This binder covers a face of the target made of a helix rich in positive and polar side chains, a neighbouring pair of strands, and the loop that joins them. The target is the arsenical resistance operon repressor from Pseudomonadota, one of a family of repressors that release DNA when they sense arsenic compounds. Structures and binding effects alike are computed here: plausible, but predictions and not measurements.

The target's sequence: MYSEGTMLDTLTFLKCLAEPTRLNAMLLLQQEGELCVCELTEALGESQPKVSRHLAQLRQCGLLLDSREGQWVYYRLHPELPAWAQGLLREAGLGGNAALAAAKAALGAMANRPGKRCC
The binder's starting sequence: QHYSRLLEELNLGKAKKFHFRIELEIIRGRRFYFVYLLQNGKWMPLDAFKTFKAARRFAKEFADENQ

Computed backbone of the complex, before any changes:
């Protein structure tokens, strides 16, 4: 089921992404597939509590799905995200931004990412 | 074999708006302290910690930083 209780409309989608950390989290997840909380915290450069709040807000918008594997909490783009929303997000990622580039570099430098699992 | 045990419920932040649960889970013989946030009637896992004290501190920091 897409988003609980509501269909995603364009304005809601854009409003949920109108914050630098939330936008970059979504872009990073689109490019990486699935990331744990510690990977997102390292990549996005904010405190763990602030990153966790942004992820909760994105989940509340219906844009993310959380899952657990052992002790790790993972996030990914909601698998039922509409094609138009995925397309808009993809195009936004093509515009580039220094914060996203820094996030990807930070993620690539993490020594504690065995097999795409969190530390 | 799985152990999961509720250790504490916390209501924090302005007007007690954030509702947390801290649960102990034993996974492959190791203790992990999970922090959950109530969101839309469901308990959403936020993260897991090696000690109860770290889990509790995270919930307080979450509430303080996200007023």
């Amino acid at each position: 089921m897409y988003s609980e209780g509501t269909m995603l409309d364009t304005l809601t989608f854009l409003k949920c992404l109108a914050e630098p950390t939330r936008l970059n989290a979504m872009l990073l997840l689109q490019q990486e597939g699935e990331l744990c909380v510690c990977e997102l915290t390292e990549a996005l450069g904010e405190s763990q509590p602030k990153v966790s709040r942004h992820l909760a807000q994105l989940r509340q918008c219906g844009l993310l799905l959380d899952s657990r594997e052992g002790q790790w909490v993972y996030y990914r783009l909601h698998p039922e995200l509409p094609a138009w929303a995925q397309g808009l997000l993809r195009e936004a990622g093509l515009g580039g931004n220094a914060a996203l580039a820094a996030a990807k570099a930070a993620l690539g430098a993490m020594a504690n990412r065995p097999g795409k699992r969190c530390c | 074999q799985h152990y999961s045990r509720l250790l504490e419920e916390l209501n924090l932040g302005k007007a007690k708006k954030f509702h947390f649960r801290i649960e102990l889970e034993i996974i492959r013989g190791r203790r992990f302290y999970f922090v959950y946030l109530l969101q839309n009637g469901k308990w959403m896992p936020l993260d897991a910690f090696k000690t109860f004290k770290a889990a509790r501190r995270f919930a307080k920091e979450f509430a303080d930083e996200n007023q």

The target's helix offers Q48, P49, S52, R53, A56 and R59; its strands offer D66, R68, V73 and Y75; the loop between them offers G70 and Q71. The binder, a small sheet with one helix, meets this face in two places. Its strands bring E25, which forms a salt bridge with the target's R68, along with I27, F32, F34, Y36, Q39, M44, P45, D47 and F49. Its helix and tail bring F58, F62, E65 and N66 to the region around the target's P49 and R53. This starting design is the first running best.

## F34→Q, F49→K and F62→M

Three of the binder's phenylalanines change together. F34, on a strand, packs against the target's R68 and Q71; F49, on another strand, lies against Q48; F62, on the helix, covers P49, S52 and R53. Can the interface do without all three rings?

The modelled interaction gets much weaker, and the running best stays as it is. The model no longer settles on a dependable placement, so no new contacts can be read. Losing three aromatic surfaces at once is a likely cause, but the variant can't say which loss matters most.

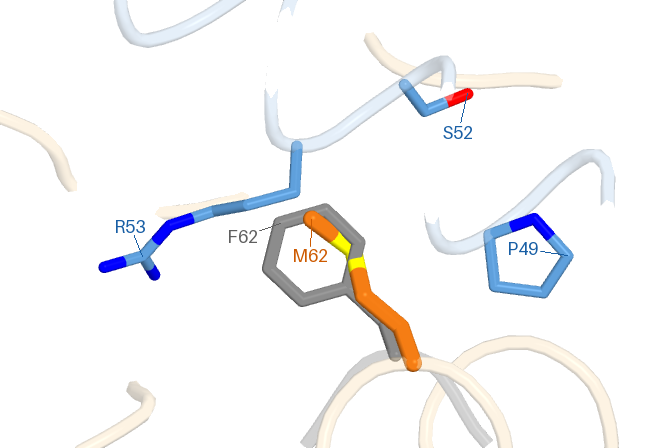
Close-up of F62→M, with the old side chain in gray, the new one in orange and the target's P49, S52 and R53 in blue. Throughout, dashed lines are the polar contacts of just the one model drawn; the discussion ignores those that don't recur across predictions.

## F58→Y and E65→Y

F58, on the binder's helix, packs against the target's Q48 and P49. E65, in the tail that follows, hydrogen-bonds to S47 and rests on P49 and K50. What if both become tyrosine?

Much weaker is the verdict for the modelled interaction, so neither change is kept. The binder has no reliable pose here, and the contacts therefore don't explain the result. Either tyrosine, or the pair, could be responsible.

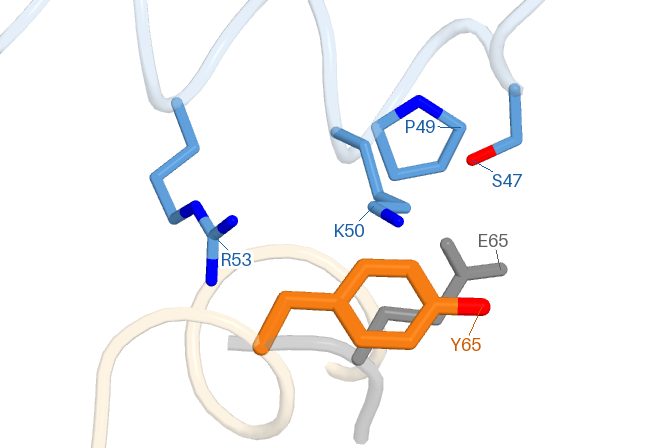
Close-up of E65→Y beside the target's S47, P49, K50 and R53.

## F34→Y and E65→D

F34 packs on the target's R68 and Q71, and E65 bonds to S47 while resting on P49 and K50. Tyrosine adds a hydroxyl to the first; aspartate shortens the second but keeps its charge. Do such conservative changes pass?

They don't: the modelled interaction again gets much weaker, and the running best is unchanged. Yet the new contacts look rich. Y34 still packs on R68 and Q71, reaches V73, and hydrogen-bonds to the backbone of G70, Q71 and W72. D65 forms a salt bridge with R53, but its contacts with S47, P49 and K50 go. Nearby, F62 moves off P49 onto A56, and N66 loses its bond to the backbone of P49. The lost grip around P49 may outweigh the gains, though the two changes can't be separated.

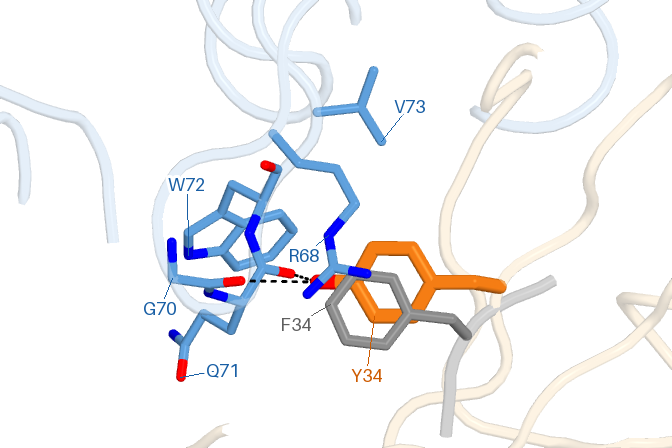
Close-up of F34→Y beside the target's R68, G70, Q71, W72 and V73.

## E25→V

E25 sits on a binder strand, and its one listed contact is a salt bridge with the target's R68. Valine is a natural strand residue, but it has no charge. How much hangs on that one partnership?

A great deal, by this prediction: the modelled interaction gets much weaker with this single change, which is dropped. No trustworthy pose remains to show what V25 does. The likely reason is that R68 loses its negative partner.

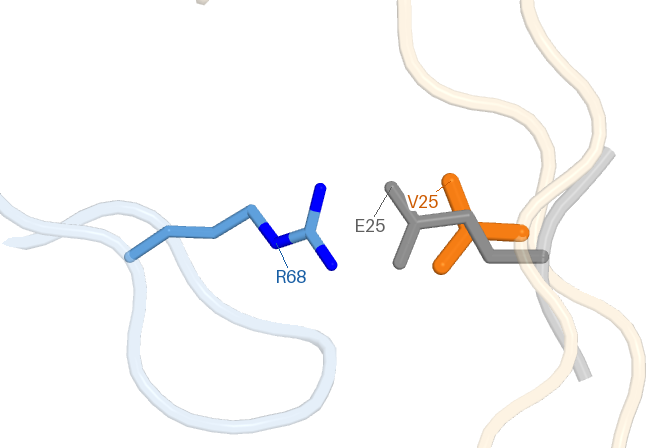
Close-up of E25→V beside the target's R68.

## L46→K

L46, on a binder strand, makes only slight contact with the target's V37, S52 and V73. Does a lysine do as well in a place that seems so lightly used?

With K46 the modelled interaction is much weaker, and the running best keeps its leucine. The variant gives no clear pose. A positive charge probably fits poorly beside V37 and V73, which are both nonpolar. Light contact, then, doesn't mean a position is free to change.

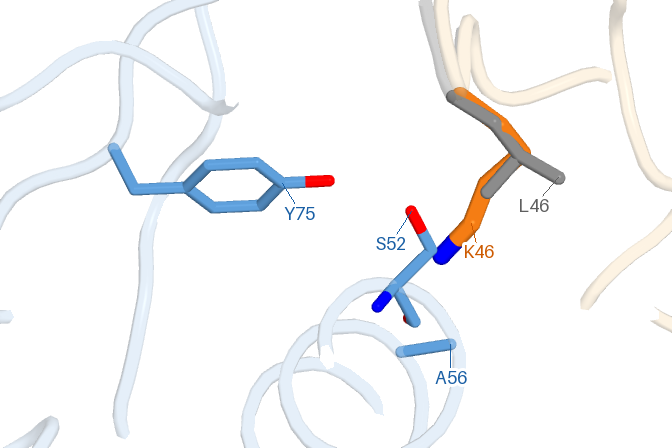
Close-up of L46→K, with the variant laid onto the earlier design's pose, beside the target's S52, A56 and Y75.

## P45→N

P45, on the same strand, packs against the target's D66, R68 and V73. Asparagine is of similar size but polar. Can it take over?

Not fully: the modelled interaction gets weaker, though less drastically than with K46, and P45 stays. N45 makes a hydrogen bond from its backbone to R59, and Q39 gains one to Q60, but the packing on D66, R68 and V73 is gone. That lost packing is the probable cost, and the new hydrogen bonds don't seem to repay it.

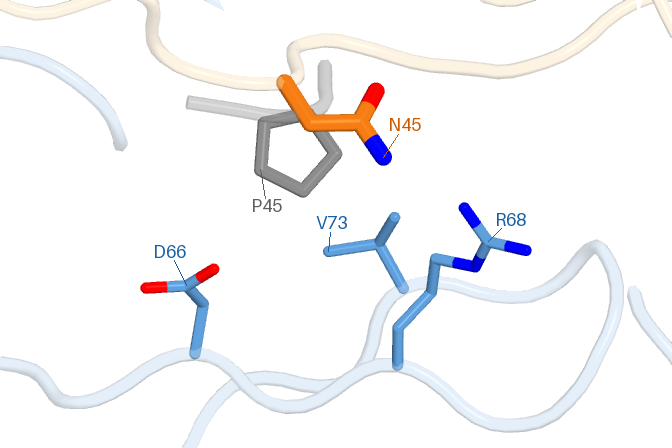
Close-up of P45→N beside the target's D66, R68 and V73.

## H19→T, K42→R and D47→N

These three binder residues all lie on strands. H19 has no steady contact with the target, K42 only grazes R59, and D47 packs on V37 and hydrogen-bonds to Q48. What do the three changes do together?

The modelled interaction gets stronger, and all three are carried forward. The contacts hardly explain it: T19 still touches nothing steadily, R42 sits near the like-charged R59, and N47 keeps both of D47's contacts. The gain belongs to the set, with no way to share it out.

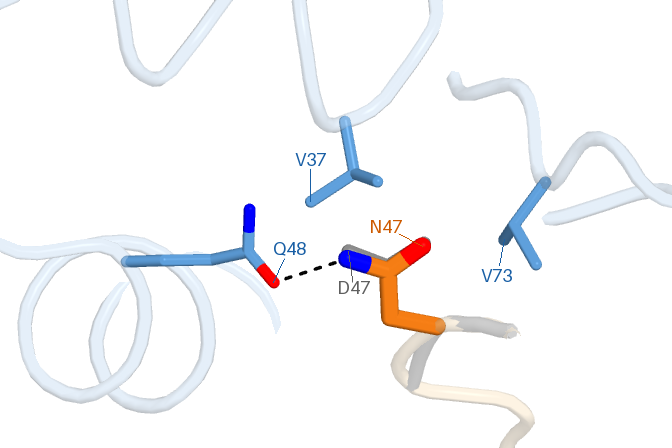
Close-up of D47→N beside the target's V37, Q48 and V73.

## E65→L

In the running best, E65 hydrogen-bonds to the target's S47, packs on P49, and makes a backbone hydrogen bond to K50. Leucine can't make the side-chain bond. Is that bond worth more than a nonpolar surface?

Here the nonpolar side chain comes out ahead: the modelled interaction gets stronger, and L65 joins the running best. It packs on K50 and R53, while Q39 and N40 each gain a hydrogen bond to Q60. Perhaps leucine lies well along the carbon-rich stems of K50 and R53.

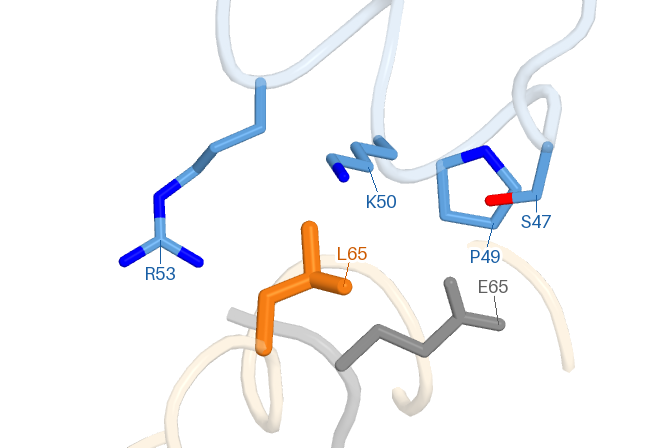
Close-up of E65→L beside the target's S47, P49, K50 and R53.

## F62→N

F62, on the binder's helix, now packs on the target's S52, R53 and A56 and makes a backbone hydrogen bond to R53. What if this ring alone gives way to a small polar side chain?

The modelled interaction becomes much weaker, and F62 is retained. N62 hydrogen-bonds to the backbone of P49 and touches P49 and R53, but the cover over S52 and A56 goes. L65 also loses R53, and Q39 and N40 lose their bonds to Q60. The likely reason is that asparagine is too small and polar to replace the ring's nonpolar surface.

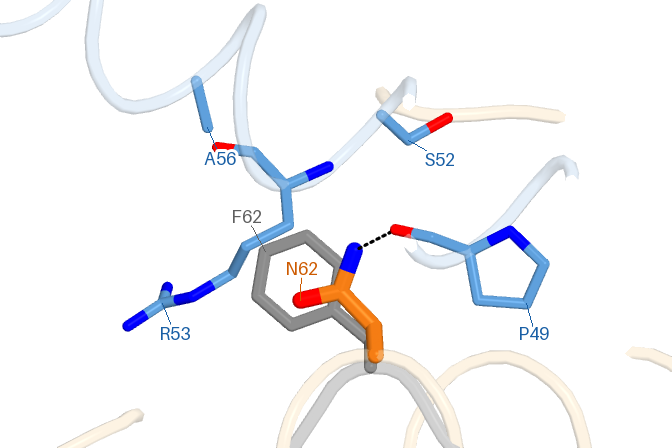
Close-up of F62→N beside the target's P49, S52, R53 and A56.

## E61→Q and L65→N

E61, on the helix, packs on the target's P49, and L65 lies on K50 and R53. The first change removes a charge; the second swaps a nonpolar side chain for a polar one. Does the helix end tolerate both?

No: the modelled interaction gets much weaker, and the running best stands. Without a confident pose, there are no contacts to interpret. Losing leucine's nonpolar surface may contribute, but E61→Q could matter just as much.

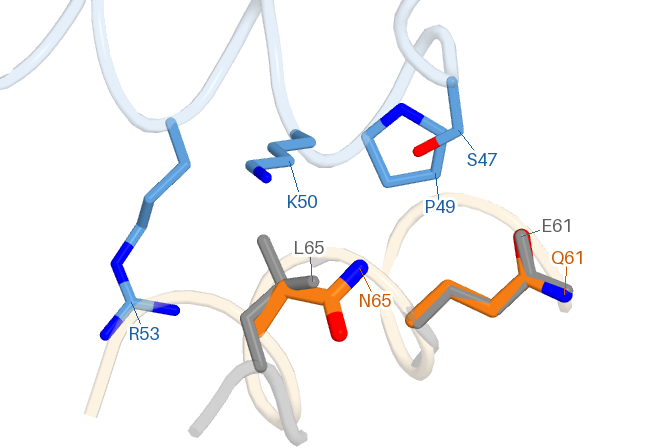
Close-up of L65→N and E61→Q, with the variant laid onto the earlier design's pose, beside the target's S47, P49, K50 and R53.

## M44→G and N66→P

M44, on a strand, packs on the target's A56, R59 and Y75. N66, in the tail, has only a faint contact with R53. Glycine removes a whole side chain, and proline stiffens the backbone. What follows?

The modelled interaction gets stronger, and both changes are carried forward. G44 only grazes R59, and P66 is no closer to R53 than N66 was. Elsewhere, R42 gains a salt bridge with D66, and P45 gains a backbone hydrogen bond to R59. Those gains may offset the lost methionine packing, but which change brings them is unknown.

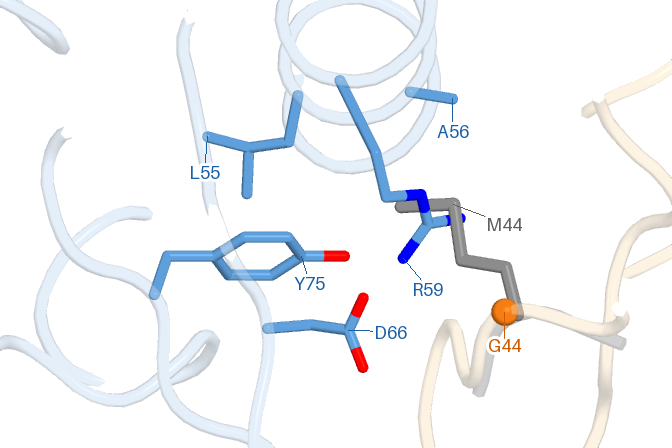
Close-up of M44→G beside the target's L55, A56, R59, D66 and Y75.

## F32→M

F32, on a strand, packs on the target's Q71 and on nothing else. Does that contact need an aromatic ring?

Apparently not: the modelled interaction stays about the same, and the running best keeps F32. M32 packs on Q71 too. A flexible nonpolar side chain probably covers this single residue about as well as a ring.

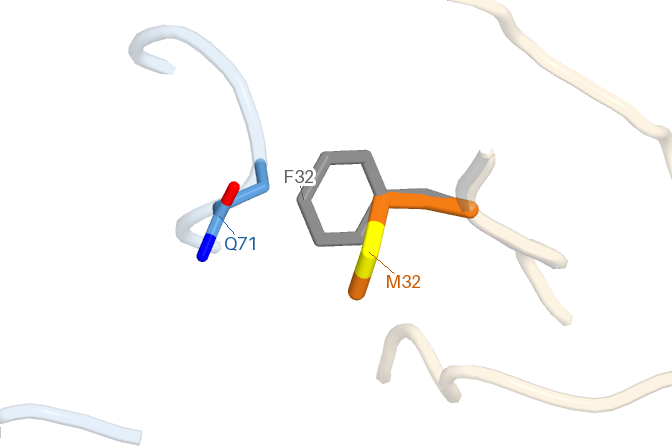
Close-up of F32→M beside the target's Q71.

## F58→L

F58 packs on the target's Q48, P49 and S52 from the binder's helix. Leucine is nonpolar but smaller. Is the ring needed here?

There is no real difference in the modelled interaction, and F58 remains. L58 holds Q48 and P49 but gives up S52. N47 gains packing on V37 and F49 on Q48, while N40 loses its bond to Q60. A nonpolar side chain seems to be enough here.

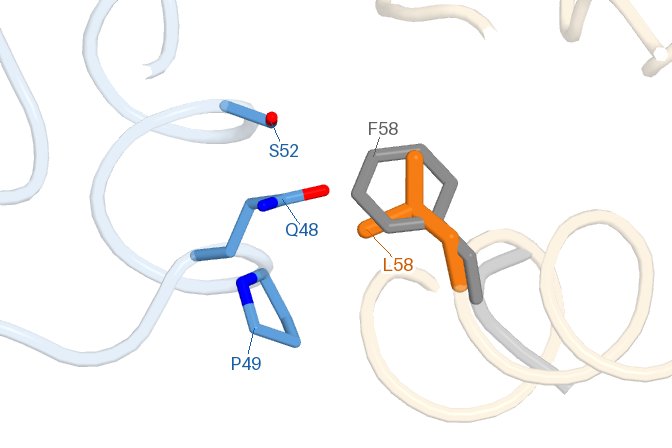
Close-up of F58→L beside the target's Q48, P49 and S52.

## F18→R, I27→M and F32→I

All three sit on binder strands. F18 packs on the target's R53, I27 on G70 and Q71, and F32 on Q71. Can they change together?

The modelled interaction gets weaker, so none is kept. R18 has no steady contact, M27 holds G70 but not Q71, and I32 still packs on Q71. F34 gains V73, and P66 a backbone hydrogen bond to R53, without making up the difference. Repulsion between R18 and the like-charged R53 is a possible reason, but the three effects are mixed.

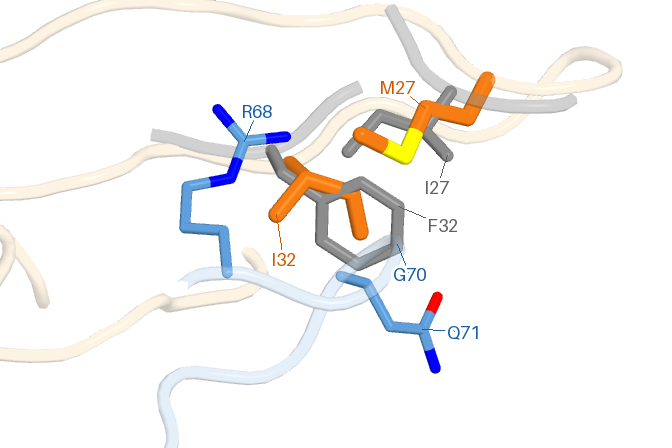
Close-up of I27→M and F32→I beside the target's R68, G70 and Q71.

## F34→Y, Q39→E and P45→A

F34 packs on the target's R68 and Q71. Q39 hydrogen-bonds to R59, Q60 and the backbone of A56, and also packs on A56. P45 packs on D66, R68 and V73, with backbone hydrogen bonds to R59 and Y75. Does a set that adds a hydroxyl and a negative charge, but trims the proline, help?

It leaves the modelled interaction weaker, and the running best holds. Y34 bonds to the backbone of G70 but loses Q71; E39 gains a salt bridge with R59 but loses A56; A45 packs only on V73. Reduced packing may outweigh the added polar contacts, though no single change can be blamed.

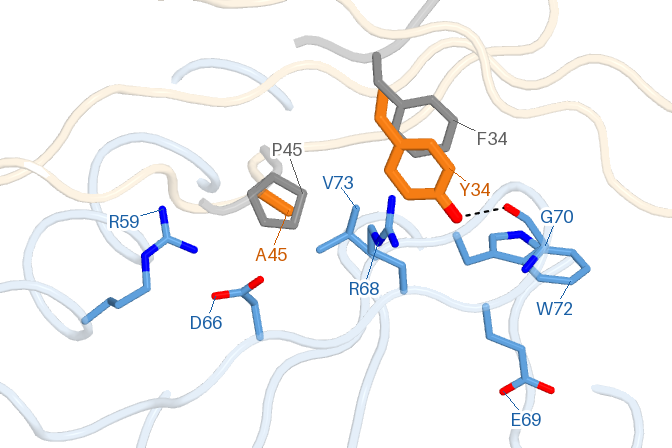
Close-up of P45→A and F34→Y beside the target's R59, D66, R68, E69, G70, W72 and V73.

## L65→Y

L65 packs on the target's P49, K50 and R53 and makes a backbone hydrogen bond to R53. Would a larger, aromatic side chain with a hydroxyl do more?

The modelled interaction is about level, so L65 stays. Y65 keeps K50, R53 and the backbone bond, and adds packing and a hydrogen bond to H54, but loses P49. Gains and losses plausibly cancel.

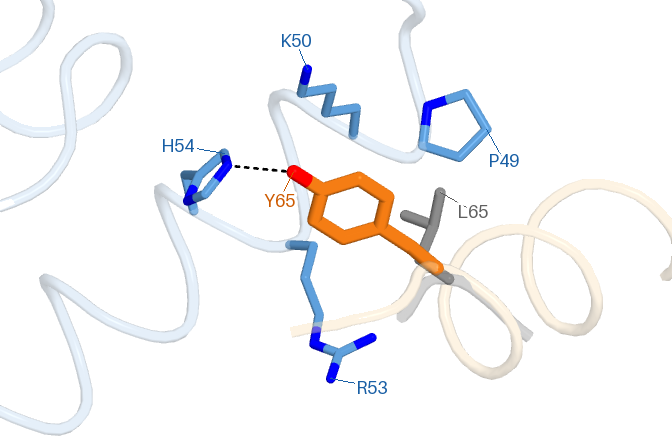
Close-up of L65→Y beside the target's P49, K50, R53 and H54.

## The overall best

The last running best is the overall best: the start plus H19→T, K42→R, D47→N, M44→G, E65→L and N66→P. Its modelled interaction is much stronger than the starting design's.

The final sequence: QHYSRLLEELNLGKAKKFTFRIELEIIRGRRFYFVYLLQNGRWGPLNAFKTFKAARRFAKEFADLPQ

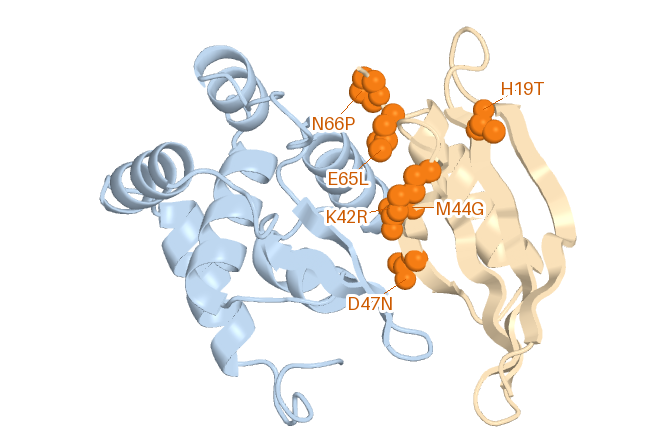
The whole final complex, with the target in pale blue, the binder in pale orange, and the side chains that differ from the start as orange spheres.

## What this target wants from a binder

The predictions favor a negative side chain at 25 to pair with the target's R68; valine alone there is costly. They favor a large aromatic at 62, over S52, R53 and A56, where asparagine fails on its own. Position 46 favors leucine over lysine despite its light contact, and 45 favors proline over asparagine, for its packing on D66, R68 and V73.

Some places ask only for nonpolar cover. Phenylalanine and leucine are about equal at 58, as are phenylalanine and methionine at 32. At 65, leucine beats glutamate and tyrosine matches leucine, while aspartate and asparagine appear only in weaker, mixed variants.

Other lessons are less certain. Phenylalanine at 34 is the safer choice, since every replacement comes out weaker, but always alongside other changes. The same doubt covers glutamine at 39. Threonine at 19, arginine at 42, asparagine at 47, glycine at 44 and proline at 66 are favored only as parts of their sets.

What to avoid, on these predictions, is giving up nonpolar packing for polar contacts: several weaker variants gain hydrogen bonds or salt bridges and still fall behind.